Interviewer: The starting design is a nanobody against RNA pyrophosphohydrolase.

Target: MVDSDGFRPNVGIILANAAGQVFWARRIGQNAWQFPQGGIKAQETPEEALFRELEEEVGLAPADVEVMGCTRGWLRYRLPRRLIRSRSRPVCIGQKQVWFLLRLVGEEEQVQLDRSERPEFDHWRWVDFWHPVQEVVFFKRRVYTRALQELGPLLFPDGLPRQPPVGRPRRSAPPRGCRRA

Nanobody: QVQLVESGGGLVQAGGSLRLSCAASGRDFFPLSMGWFRRAPGKEREFVATISLLNGRTFYTDSVKGRFTISRDHAKNTVSLQMNSLRPEDTAVYYCAASNLVDAGSREENYDYWGQGTRVTVSA

Here is the predicted structure of the unmutated complex.
Amino acid sequence: MVDSDGFRPNVGIILANAAGQVFWARRIGQNAWQFPQGGIKAQETPEEALFRELEEEVGLAPADVEVMGCTRGWLRYRLPRRLIRSRSRPVCIGQKQVWFLLRLVGEEEQVQLDRSERPEFDHWRWVDFWHPVQEVVFFKRRVYTRALQELGPLLFPDGLPRQPPVGRPRRSAPPRGCRRA
Amino acid sequence: QVQLVESGGGLVQAGGSLRLSCAASGRDFFPLSMGWFRRAPGKEREFVATISLLNGRTFYTDSVKGRFTISRDHAKNTVSLQMNSLRPEDTAVYYCAASNLVDAGSREENYDYWGQGTRVTVSA
């Protein structure tokens, strides 16, 4: 489902707790942390993809969360050249993502990272609202920043937390952004 | 490039009915709620009704409760406003609006996209 510009459609999930912290998860077998995300299948709406990814990667049902809103359009990132599979047809050069802000309304103990047959994550934790921008792989940083800036007012009506200076990016494993069909 | 297109406006006698429809289109468009606002001659635009496309919750201004019904169809991004028991004071240009918020409510600033409007005239 790569579009004519080479981007694969994808949903991103920002799951917040009552304290305004956000769900942050480590890719299995790697020291690479990210928000949950996943591709939108050809016959899915973004909302259907959201709830499927929420269940598969985080183990939460629709009743465990309150959807607050989404980003207004696609946020795009390009893969580094070394991660582009140039012999694939169509060539996937990156992802375009719609981001959803969810509030956890169920019990935190409902989180199960091993619900699916092929888990994506092996650890998770709550982190401060801006922490993901500091730690995510460099080519996702701009999209994370924009998603958090756009959706954050829904969590913080009196103003967003101050964004700390961005530190040196941590090393991370390649993302699974462009899957083969 | 988001487009909201209203239809169904026209002239109707008091006590009659009309059904307005709004079709939303655009490749980079993911509304989670849609609503209707109206502007009567010489007045400010005012909220009429809103519906969440995700959970189906509705909210109406008091003057239309029991007479107007907002609904969504299963295709998403399309909403209708069934207007029954119309009164001359319902005469206005009706605007469709869309929001990226699940519960956008009655505040105009929560709606990012607006249609051109469709005229409804209710004669005595």

How does it sit?

Designer: Its CDR1 loop lays Phe30 and Leu32 on the target, CDR2 adds Leu54, and CDR3 pairs its backbone with a target strand at Met68 and Cys70. Numbering runs sequentially along each chain, without an antibody scheme. All structures and binding effects here come from computed complexes and their interface scores, not from measurement.

Interviewer: The binder's Phe30 rests against target residues Pro46, Gly73, Trp74 and Val98. What does Phe30Pro do?

Designer: Predicted affinity falls sharply, and the variant cannot be placed reliably on the target. Proline removes the aromatic ring and restricts the backbone, and either could be responsible.

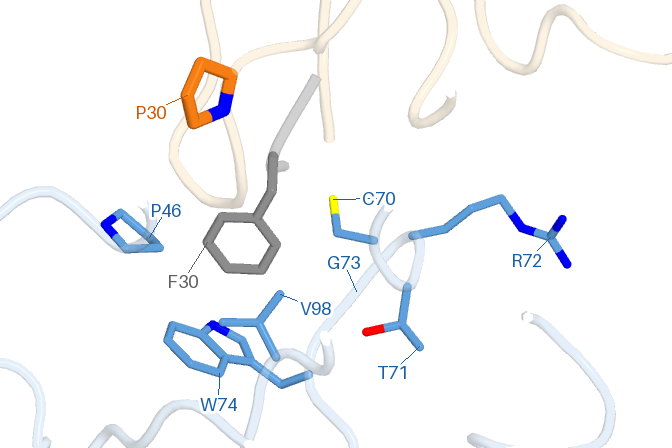
Phe30Pro near target Pro46, Trp74 and Val98, with the old side chain gray, the new one orange and target residues blue. Only one of the repeated predictions is pictured each time, with dashes for its possible hydrogen bonds; some don't hold up in repeat predictions, and the text doesn't count them.

Interviewer: Leu54 in CDR2 touches the target's Glu47 and Val67. How does Leu54Met compare?

Designer: It is inferior by the score. Methionine keeps both contacts and also reaches target Phe51, so the contacts don't explain the loss. Its greater flexibility may carry a cost.

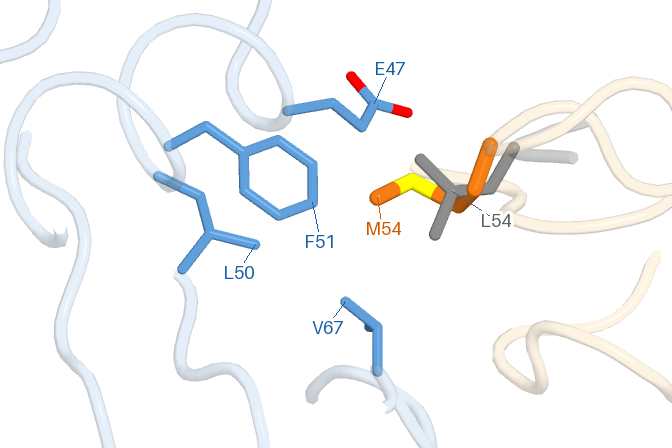
Leu54Met beside target Glu47, Leu50, Phe51 and Val67.

Interviewer: What about Phe30Ile, replacing the ring that lies by target Pro46 and Trp74?

Designer: Predicted affinity falls far below that of the start, and no dependable binding arrangement emerges. Hydrophobicity alone seems insufficient here, perhaps because a branched side chain cannot match the ring's reach and flat face.

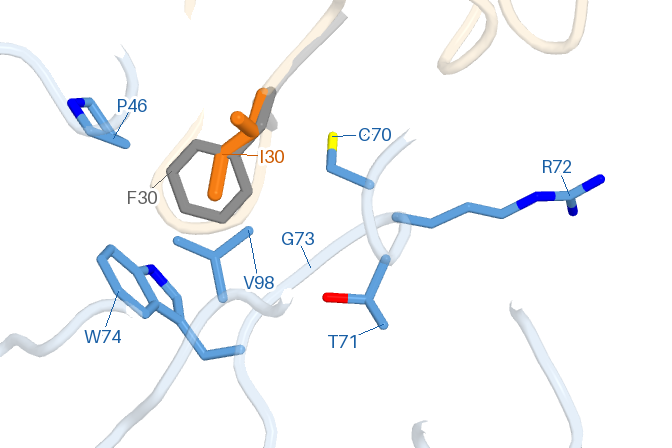
Phe30Ile with target Pro46, Gly73, Trp74 and Val98.

Interviewer: Asp112 in CDR3 lies against target Arg72 and forms a salt bridge with it. What happens with Asp112Gly?

Designer: Predicted affinity rises, making this the best design so far. Glycine only grazes Arg72. The salt bridge may not repay the cost of stripping water from its charges, or glycine may let the loop settle more comfortably.

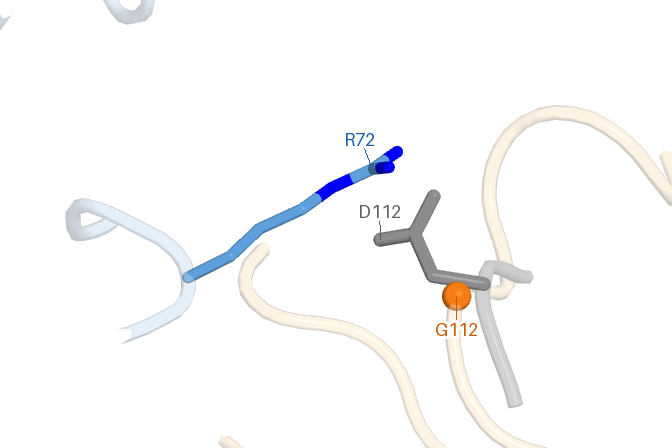
Asp112Gly next to target Arg72.

Interviewer: Asn100 in CDR3 hydrogen-bonds to the backbone of target Cys70 through both its backbone and its side chain, and touches Arg72. With Gly112 in place, how does Asn100Tyr fare?

Designer: It is far inferior by the score, with no trustworthy placement of the binder. Tyrosine probably cannot fit where the small amide meets the strand.

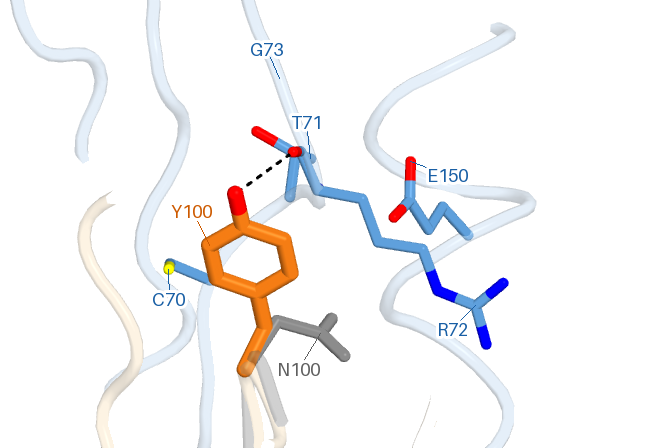
Asn100Tyr near target Cys70, Arg72 and Glu150.

Interviewer: And Asn100Asp, at that same contact with target Cys70?

Designer: Predicted affinity falls steeply. The binder adopts a different pose, where Asp100 touches target Trp74 and forms a salt bridge with Arg76. Aspartate has nearly asparagine's shape, but its side chain cannot donate a hydrogen bond, which suggests that the original pose needs a neutral donor.

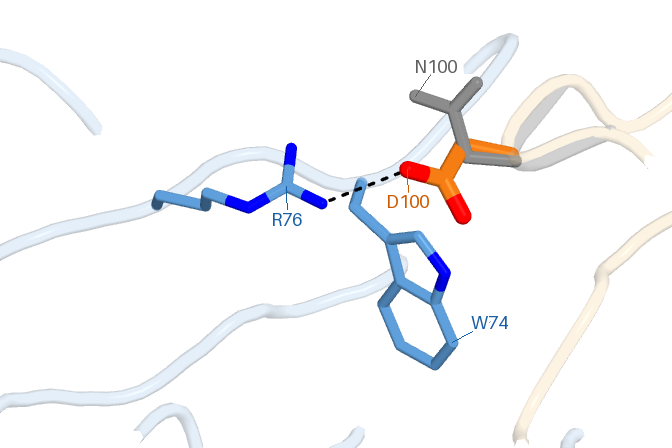
Asn100Asp with target Trp74 and Arg76, the old binder laid onto the new pose.

Interviewer: The binder's Gly112 makes only glancing contact with target Arg72. What does Gly112Asn give?

Designer: A variant inferior by the score, so glycine stays. Asparagine restores packing against Arg72, but that contact apparently brings no net benefit.

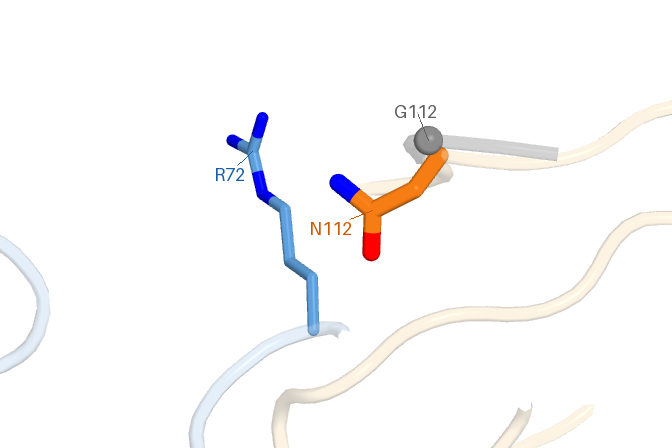
Gly112Asn beside target Arg72.

Interviewer: Asp103 in CDR3 has no consistent target contact in the best design so far. What about Asp103Asn?

Designer: It is superior by the score and is carried forward. Asn103 just brushes target Glu66. Asp103 sits near that glutamate in the starting design, so removing the negative charge plausibly eases repulsion, which acts even without direct contact.

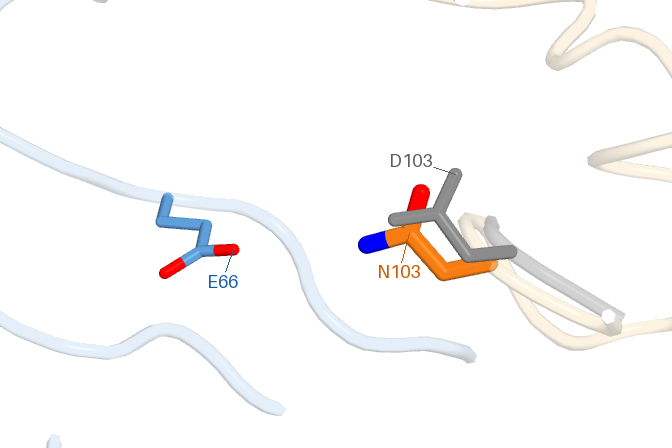
Asp103Asn near target Glu66.

Interviewer: Pro31 in CDR1 scarcely reaches target Glu47. How does Pro31Ile do?

Designer: Predicted affinity rises, and the replacement joins Gly112 and Asn103. Isoleucine hardly touches Glu47 either, but its neighbor Phe30 now meets target Arg72 and forms a backbone-to-backbone hydrogen bond with it. The benefit is probably indirect, with the loop free to adjust once proline's constraint is gone.

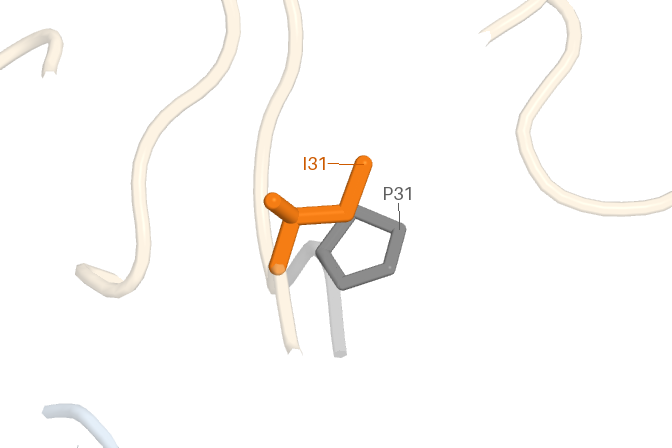
Pro31Ile in the binder.

Interviewer: Arg57 in CDR2 has no lasting contact with the target. What follows from Arg57Lys?

Designer: Predicted affinity is essentially unchanged, and arginine stays. Lysine finds no steady partner either, so swapping these positive side chains presumably matters little to the interface.

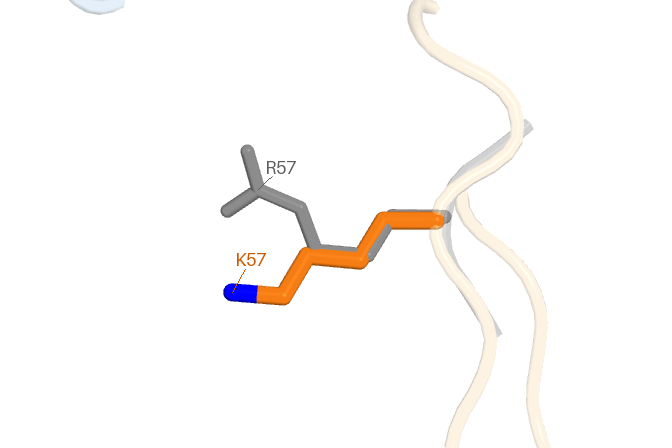
Arg57Lys in the binder.

Interviewer: The binder's Phe30 now touches target Pro46, Arg72, Gly73, Trp74 and Val98. What does Phe30Asn do?

Designer: Predicted affinity falls. Asparagine keeps the backbone bond to Arg72, lies against Arg72 and Val98, and adds hydrogen bonds to the target backbone at Thr71, Arg72 and Gly73. Elsewhere, binder Asn100 gains a hydrogen bond to Arg72, while binder Asp28 loses its bond to Trp74. The new polar contacts seem unable to make up for the ring's packing.

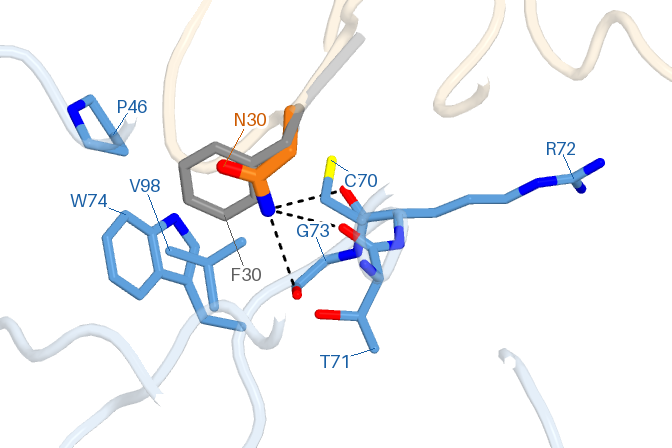
Phe30Asn with target Thr71, Arg72, Gly73, Trp74 and Val98.

Interviewer: Gly112 still only skims target Arg72. How does Gly112Asn compare now that the binder carries Ile31 and Asn103?

Designer: It is about level by the score, so glycine is kept. Asparagine again rests against Arg72. The same replacement is unfavorable in the earlier design, so its effect may depend on the surrounding sequence, though the contacts don't show how.

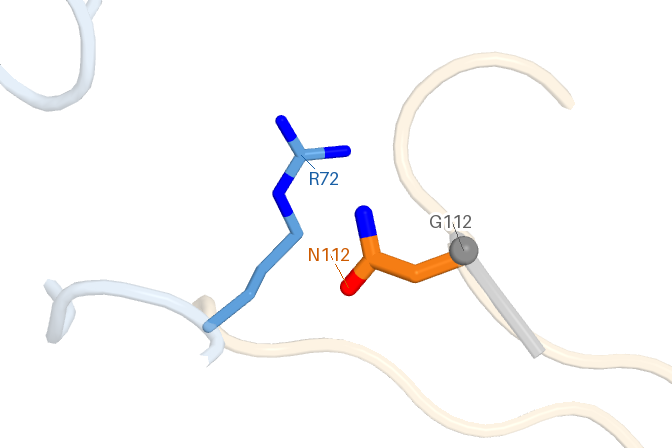
Gly112Asn alongside target Arg72.

Interviewer: Val102 in CDR3 sits against target Val67 and Met68 and pairs its backbone with Met68. What about Val102Phe?

Designer: That variant is inferior by the score. Phenylalanine preserves those interactions, but binder Leu32 loses contact with target Glu47. The extra bulk may shift the binder enough to loosen CDR1.

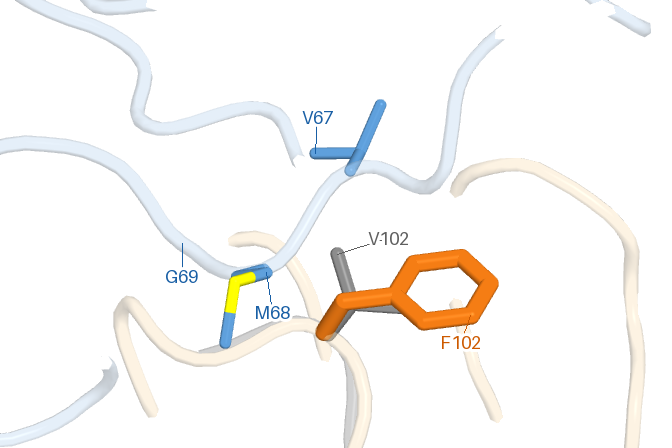
Val102Phe beside target Val67, Met68 and Gly69.

Interviewer: Asp28 in CDR1 touches target Trp74 and hydrogen-bonds to it. What happens with Asp28Trp?

Designer: There is a large fall in predicted affinity. The new tryptophan finds no stable contact. Binder Phe29 moves against target Pro46 and Trp74, while binder Phe30 loses Pro46 and its backbone bond to target Arg72. Although binder Asn100 gains a hydrogen bond to Arg72, the likely reading is that Asp28 helps hold CDR1 in position.

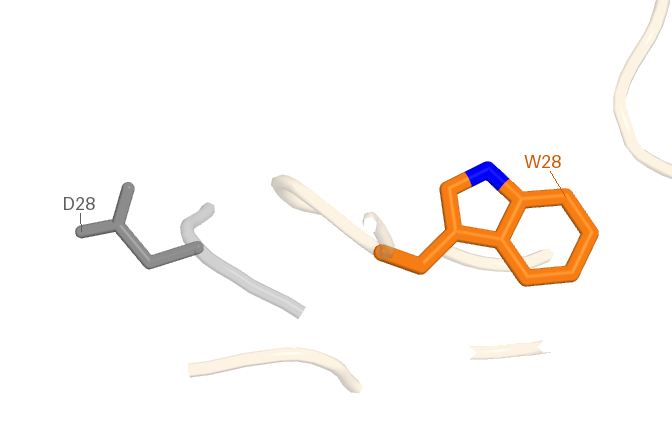
Asp28Trp, with the old binder laid onto the new pose.

Interviewer: And Phe30Ser, where the binder's ring meets target Pro46, Val98 and the loop from Arg72 to Trp74?

Designer: It is far inferior by the score. Serine makes only faint contact with target Pro46, Glu47, Cys70, Val98 and Phe100. Binder Asp28 loses its hydrogen bond to Trp74, though binder Asn100 gains one to Arg72. Serine is probably too small to fill the space, and it lacks the hydrogen bonds that may partly compensate with asparagine.

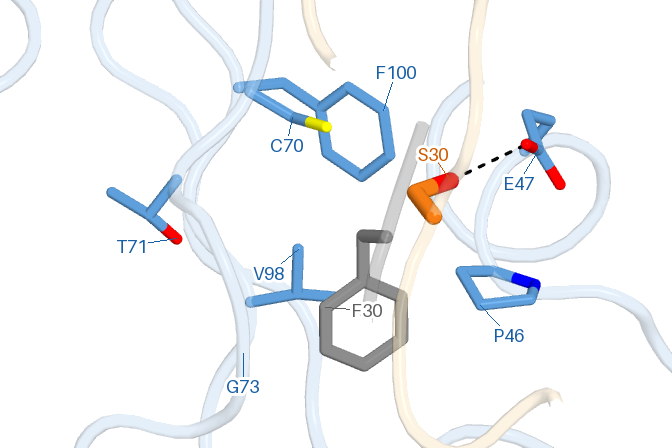
Phe30Ser near target Pro46, Glu47, Cys70, Val98 and Phe100.

Interviewer: Which design ranks highest overall?

Designer: The one carrying Pro31Ile, Asp103Asn and Asp112Gly. Its predicted affinity is far above that of the start, and its interface is modelled with confidence.

Final sequence: QVQLVESGGGLVQAGGSLRLSCAASGRDFFILSMGWFRRAPGKEREFVATISLLNGRTFYTDSVKGRFTISRDHAKNTVSLQMNSLRPEDTAVYYCAASNLVNAGSREENYGYWGQGTRVTVSA

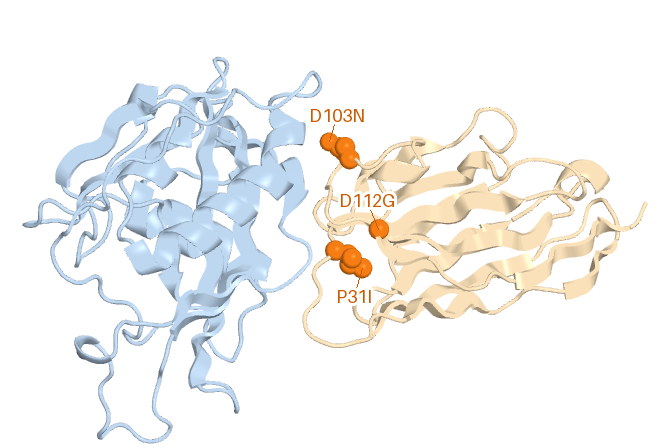
The whole final complex, with the target pale blue, the binder pale orange and the side chains that differ from the start as orange spheres.

Interviewer: What does this target want from a binder?

Designer: In CDR1, the predictions favor phenylalanine at 30 against target Pro46, Trp74 and Val98, with aspartate at 28 bonding to Trp74. In CDR3, they favor a neutral amide at 100 and a compact valine at 102, paired with the target strand at Cys70 and Met68. Binder leucines 32, 54 and 101 add hydrophobic packing, though only 54 is compared with an alternative.

At the binder's contact edges, they prefer isoleucine to proline at 31, neutral asparagine at 103 near target Glu66, and glycine over aspartate at 112. They disfavor losing the ring at 30, methionine at 54, a negative charge at 100, and bulky aromatics at 28, 100 or 102. Extra hydrogen bonds or salt bridges do not appear to compensate for disturbing the ring's packing or the strand pairing.